Interviewer: What is the target, and where is the site?

Designer: It is a DUF192 domain-containing protein from a Candidatus Pacearchaeota archaeon. The site combines a helical stretch, nearby loops and a little strand. All structures and outcomes here are computed predictions, not measurements.

Interviewer: The target sequence is MVVDFSFKLKNKIITLKVKKLTTIMQQSSGLMFKKKSPSLLFIQKKPVRHSIHSFFCKPFIAIWLLNDKIIDIKLINSNQASIKPKEKFNKLLEIPNNTKEFKEILKFVDDTANI

The starting antibody Fv is VH: QVQLQQSDAELVKPGASVKISCKASGYTFTDFYMHWAKQKPEQGLEWIGYIDPENGNTKYNEKFKGKATLTADKSSSTAYMQLNSLTSEDSAVYFCKRGILGHWGQGTTLTVSS VL: DIQMTQSPASLSVSVGETVTITCRASENIGIELAWYQQKQGKSPQLLVYAIDLLEDGVPSRFSGSGSGTQYSLKINSLQSEDFGSYYCQHFYKYPRTFGGGTRLEIK

How do they meet?

Designer: Numbering is sequential along each chain. Antibody residues are marked HC or LC, for heavy or light chain; unmarked ones are the target's. HC His35, HC Ile100 and LC Arg96 hydrogen-bond to Asp110, while LC Glu55 and LC Asp56 pair with Lys107 and Lys103. This design is our reference until a variant beats it.

Interviewer: Does binding rise with tryptophan in place of HC Phe32?

Designer: No, it is predicted to fall. The phenylalanine rests against Phe108. Tryptophan may be too bulky there, though the variant has no reliable pose to confirm that.

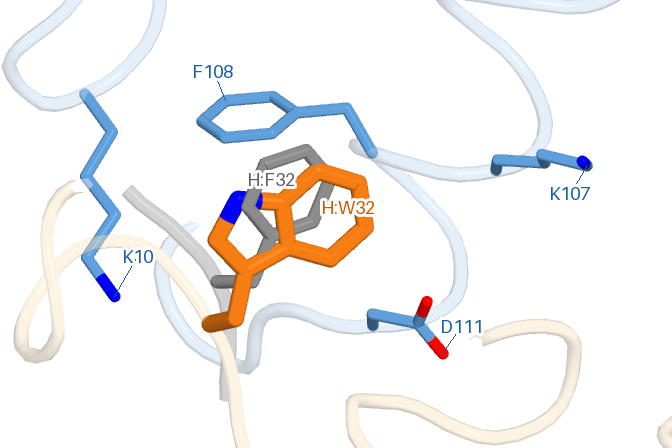
Tryptophan in place of HC Phe32 near Lys107 and Phe108, with old side chains gray, new ones orange and target residues blue. The close-ups each come from a single predicted structure, whose polar contacts are dashed; some don't hold up in repeat predictions, and the text doesn't count them.

Interviewer: Is tyrosine in place of LC Ile31 an upgrade or a downgrade?

Designer: A large predicted downgrade. The isoleucine nestles against Pro59, Leu75 and Asn77. The variant's placement is uncertain, but a long ring plausibly fits that patch poorly.

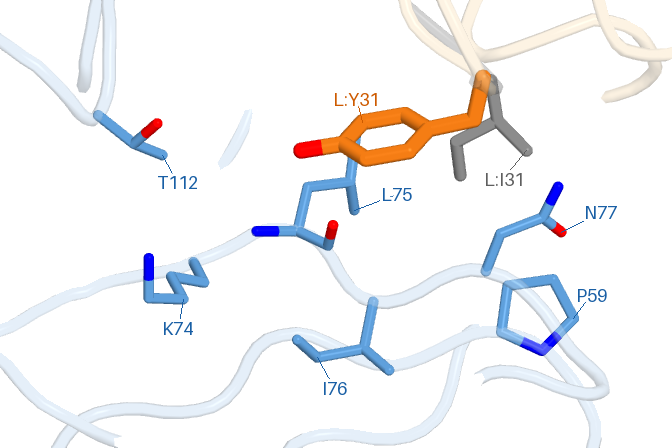
Tyrosine in place of LC Ile31, overlaid on the earlier pose near Pro59, Leu75 and Asn77.

Interviewer: Do serine in place of HC Tyr50, lysine in place of LC Tyr49 and alanine in place of LC Arg96 strengthen the hold?

Designer: No, predicted binding gets much weaker, with no dependable pose. HC Tyr50 has no steady contact, but the framework residue LC Tyr49 lies against Lys103 and Leu106, and LC Arg96 bonds to Asp110's backbone. Losing either could hurt.

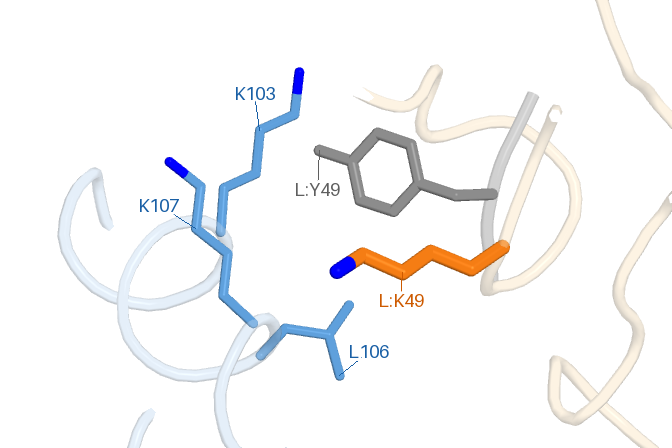
Lysine in place of LC Tyr49, near Lys103, Leu106 and Lys107.

Interviewer: Does binding rise with asparagine in place of LC Gly30, tyrosine in place of LC Glu32 and alanine in place of LC Phe91?

Designer: No, the prediction falls. The original residues graze Asn77, press on Leu75, and brush Leu75 and Leu106, respectively. With the pose unresolved, no single mutation can be blamed.

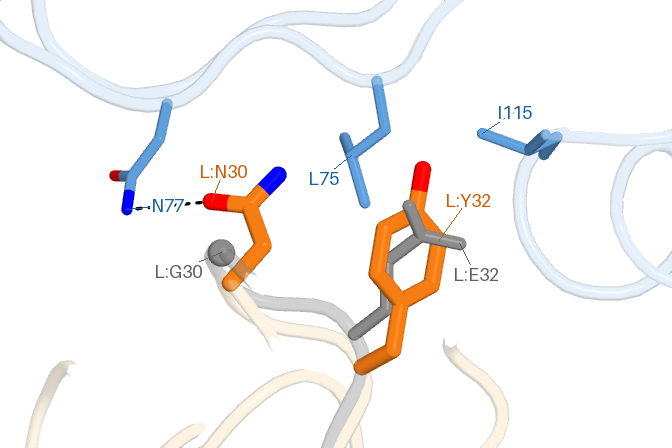
Tyrosine in place of LC Glu32 and asparagine in place of LC Gly30, near Leu75 and Asn77.

Interviewer: Is histidine in place of HC Phe32 an upgrade or a downgrade?

Designer: A predicted upgrade, and the new reference. Histidine keeps the packing on Phe108 and adds a hydrogen bond to its backbone. Given the tryptophan result, a compact ring with a polar nitrogen seems to suit this spot.

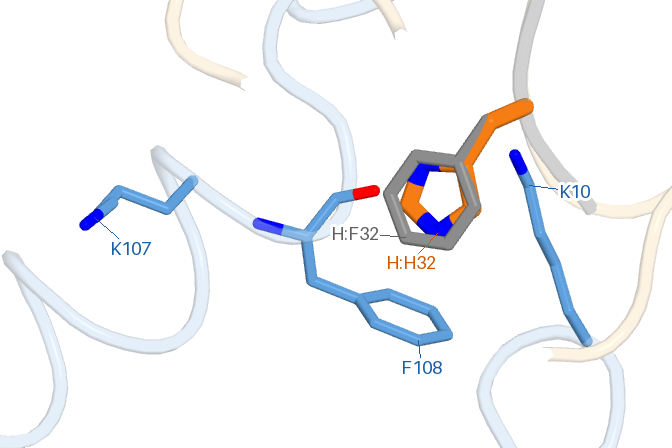
Histidine in place of HC Phe32 near Phe108, with the old binder overlaid on the new pose.

Interviewer: Do asparagine in place of HC Ile100 and arginine in place of HC Leu101 tighten the grip?

Designer: No, the modelled grip weakens sharply. In the current reference these CDR-H3 residues sit against Asp111 and Leu106, respectively. No trustworthy pose emerges, but arginine may be unwelcome beside a lysine-bearing helix.

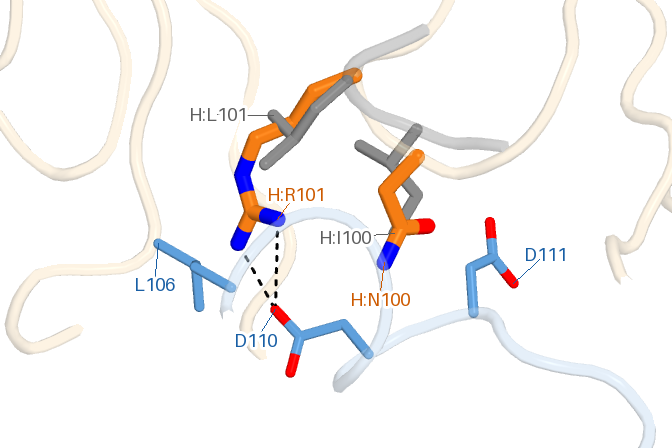
Arginine in place of HC Leu101 and asparagine in place of HC Ile100, near Leu106, Asp110 and Asp111.

Interviewer: Does binding rise with tyrosine in place of HC His32, leucine in place of HC Ile100 and tyrosine in place of LC Ile31?

Designer: No, it is predicted to fall steeply, and the pose is uncertain. The mutations disturb contacts with Phe108, Asp111 and the Leu75 patch. The LC tyrosine, costly on its own, may be explanation enough.

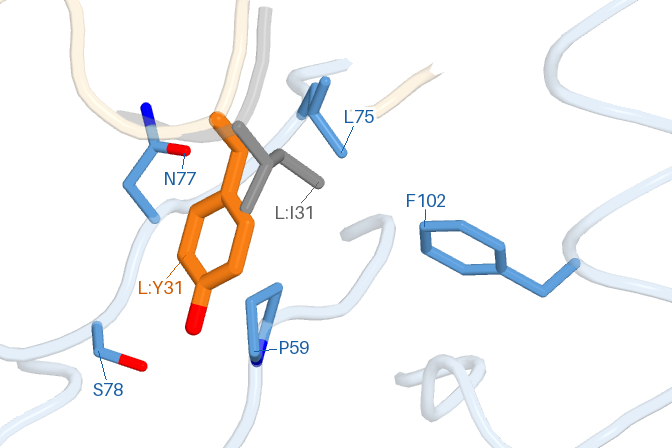
Tyrosine in place of LC Ile31, overlaid on the earlier pose near Pro59, Leu75 and Phe102.

Interviewer: Upgrade or downgrade: leucine in place of LC Gly30 with isoleucine in place of LC Glu55?

Designer: A large computed downgrade, without a credible pose. Isoleucine cannot keep the salt bridge to Lys107, and leucine adds bulk where glycine just skims Asn77. Either might matter.

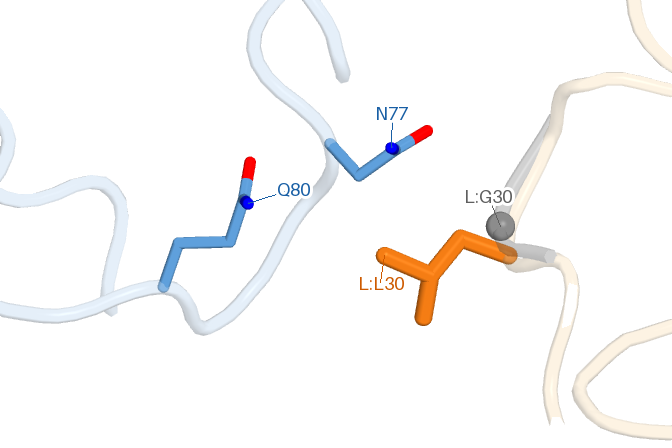
Leucine in place of LC Gly30, overlaid on the earlier pose near Asn77 and Gln80.

Interviewer: Do threonine in place of HC Ile100 and asparagine in place of LC Glu32 strengthen the hold?

Designer: Yes, predicted binding strengthens, and this becomes the reference. Where isoleucine leaned on Asp111, threonine bonds to Asp110 through both backbone and side chain. Asparagine gives up glutamate's Leu75 packing and Asn77 hydrogen bond, retaining only glancing contacts. The hydroxyl looks helpful, though neither mutation is isolated.

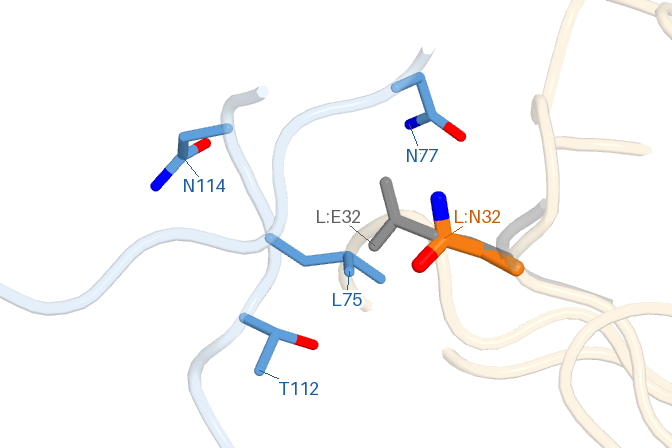
Asparagine in place of LC Glu32, near Leu75, Asn77 and Thr112.

Interviewer: Does binding rise with histidine in place of HC Tyr33, glutamine in place of LC Asn32 and valine in place of LC Leu33?

Designer: Yes, it rises in the prediction, so all three carry forward. Histidine still packs on Asp110 and Asp111, but its hydrogen bond goes to Asp110 instead of Asp111. Glutamine, longer than asparagine, regains the Leu75 packing and Asn77 bond. Valine, like leucine, makes no steady contact. Credit belongs to the set.

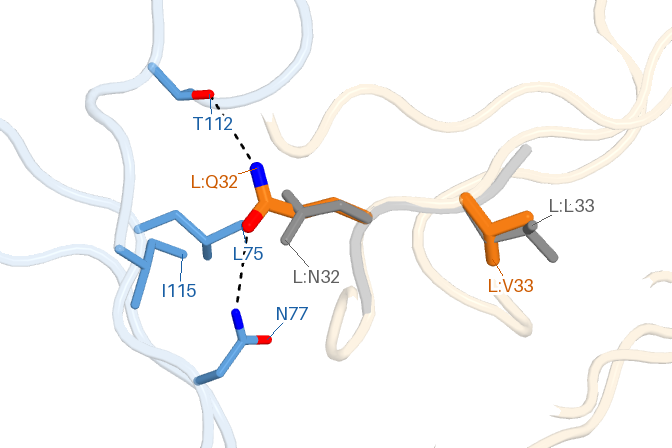
Glutamine in place of LC Asn32 and valine in place of LC Leu33, near Leu75 and Asn77.

Interviewer: Is asparagine in place of HC Asp52 with arginine in place of LC Phe91 an upgrade or a downgrade?

Designer: A large predicted downgrade. The phenylalanine now packs on Leu106, whereas arginine only grazes Leu106, Val109 and Asp110. HC position 52 loses its faint touch on Lys10, and LC Gln32 its Asn77 bond. A charge may be a poor substitute for that hydrophobic ring.

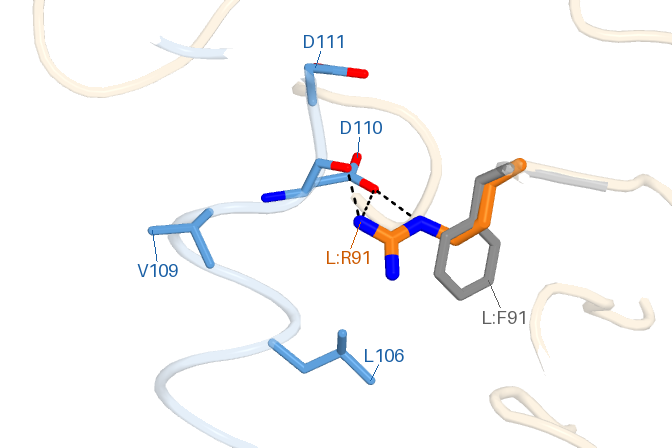
Arginine in place of LC Phe91, near Leu106, Val109 and Asp110.

Interviewer: Do threonine in place of LC Ile31 and lysine in place of LC Arg96 strengthen the hold?

Designer: No, modelled binding gets weaker. Threonine gains a hydrogen bond to Asn77 but loses isoleucine's packing on Leu75 and Phe102. Lysine trades the Asp110 backbone bond for a salt bridge with Asp111. Apparently the new polar contacts do not repay the losses.

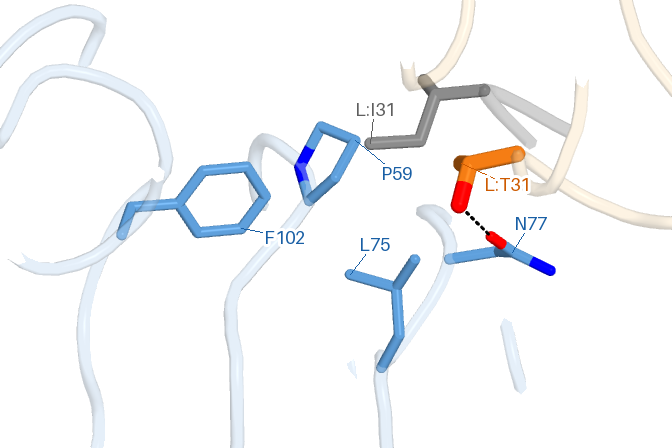
Threonine in place of LC Ile31, near Pro59, Leu75, Asn77 and Phe102.

Interviewer: Does binding rise with arginine in place of LC Tyr49 and proline in place of LC Tyr94?

Designer: No, the prediction drops heavily, leaving the pose unclear. The first tyrosine covers Leu106 and Lys107, where arginine could meet repulsion. The second hydrogen-bonds to Asp111, which proline's side chain cannot do.

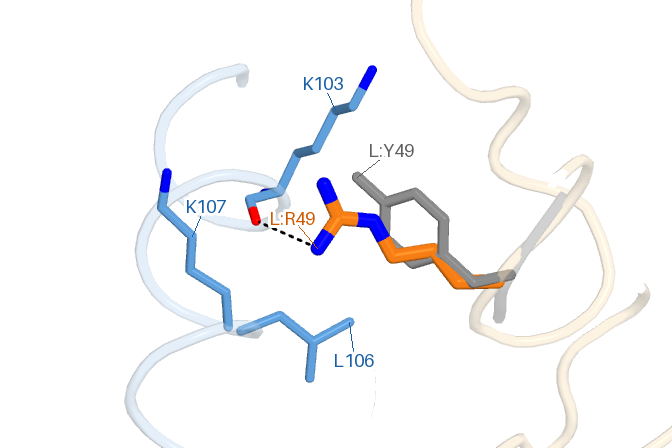
Arginine in place of LC Tyr49, near Lys103, Leu106 and Lys107.

Interviewer: Upgrade or downgrade: valine in place of HC Leu101, leucine in place of LC Gly30 and proline in place of LC Leu53?

Designer: A large computed downgrade. The shorter valine hardly reaches Lys107, where leucine packed, and HC Asp31 loses its contacts with Lys10 and Asn11. The new leucine brushes Leu75, while proline keeps the Phe102 contact and adds Asn97. These contacts do not fully explain so large a drop.

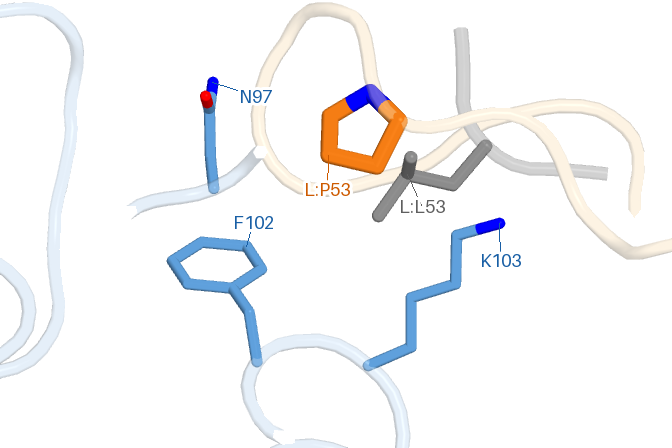
Proline in place of LC Leu53, near Asn97, Phe102 and Lys103.

Interviewer: Do serine in place of HC Asp31, lysine in place of LC Glu55 and aspartate in place of LC Tyr92 tighten the grip?

Designer: No, predicted binding gets far weaker, with no reliable pose. HC Asp31 packs on Lys10 and bonds to Asn11, while LC Tyr92 only skims Asn77 and Asn114. Reversing the charge opposite Lys107 is a likely contributor.

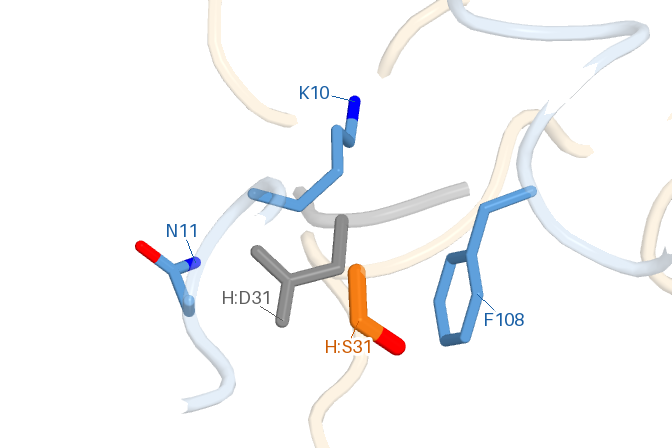
Serine in place of HC Asp31, near Lys10, Asn11 and Phe108.

Interviewer: Does binding rise with glutamine in place of HC Asp52?

Designer: No, it stays about flat in the prediction, so the reference stands. Aspartate scarcely meets Lys10 and glutamine makes no steady contact, suggesting little is at stake here.

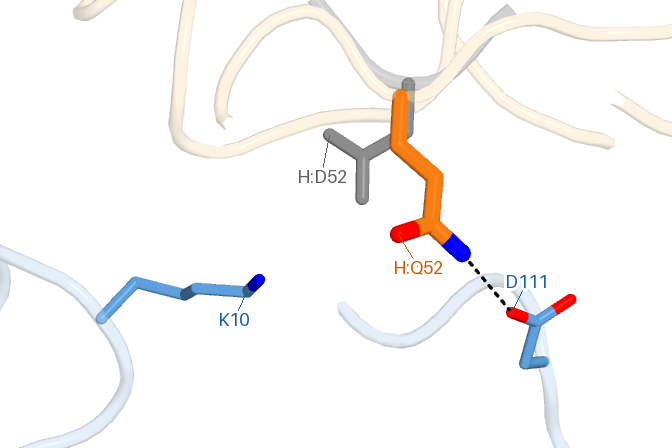
Glutamine in place of HC Asp52, near Lys10 and Asp111.

Interviewer: Which design is best overall?

Designer: The one carrying HC His32, HC His33, HC Thr100, LC Gln32 and LC Val33. Its predicted binding is far better than the start's, with moderate confidence in the interface. Its sequence is VH: QVQLQQSDAELVKPGASVKISCKASGYTFTDHHMHWAKQKPEQGLEWIGYIDPENGNTKYNEKFKGKATLTADKSSSTAYMQLNSLTSEDSAVYFCKRGTLGHWGQGTTLTVSS VL: DIQMTQSPASLSVSVGETVTITCRASENIGIQVAWYQQKQGKSPQLLVYAIDLLEDGVPSRFSGSGSGTQYSLKINSLQSEDFGSYYCQHFYKYPRTFGGGTRLEIK

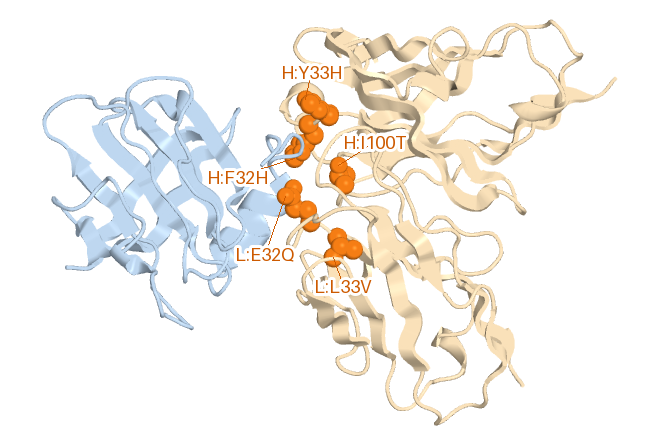
The final complex, with the target pale blue, the binder pale orange and changed side chains as orange spheres.

Interviewer: What does this target want from a binder?

Designer: The predictions favor hydrogen-bond donors around Asp110, from HC His33, HC His35, HC Thr100 and LC Arg96, with HC Tyr50 and LC Tyr94 serving Asp111. They favor a compact polar ring at HC position 32 for Phe108, a long amide at LC position 32 for Asn77, and the acids HC Asp31 near Asn11 and LC Glu55 opposite Lys107. Hydrophobic packing comes from LC Ile31 on Pro59 and Leu75, LC Leu53 on Phe102, and LC Tyr49, LC Phe91 and HC Leu101 along Leu106 and Lys107.

They disfavor bulky rings at HC position 32 and LC position 31. Less certainly, since those mutations come in groups, they disfavor new positive charges facing the helix and trading hydrophobic packing for extra polar contacts.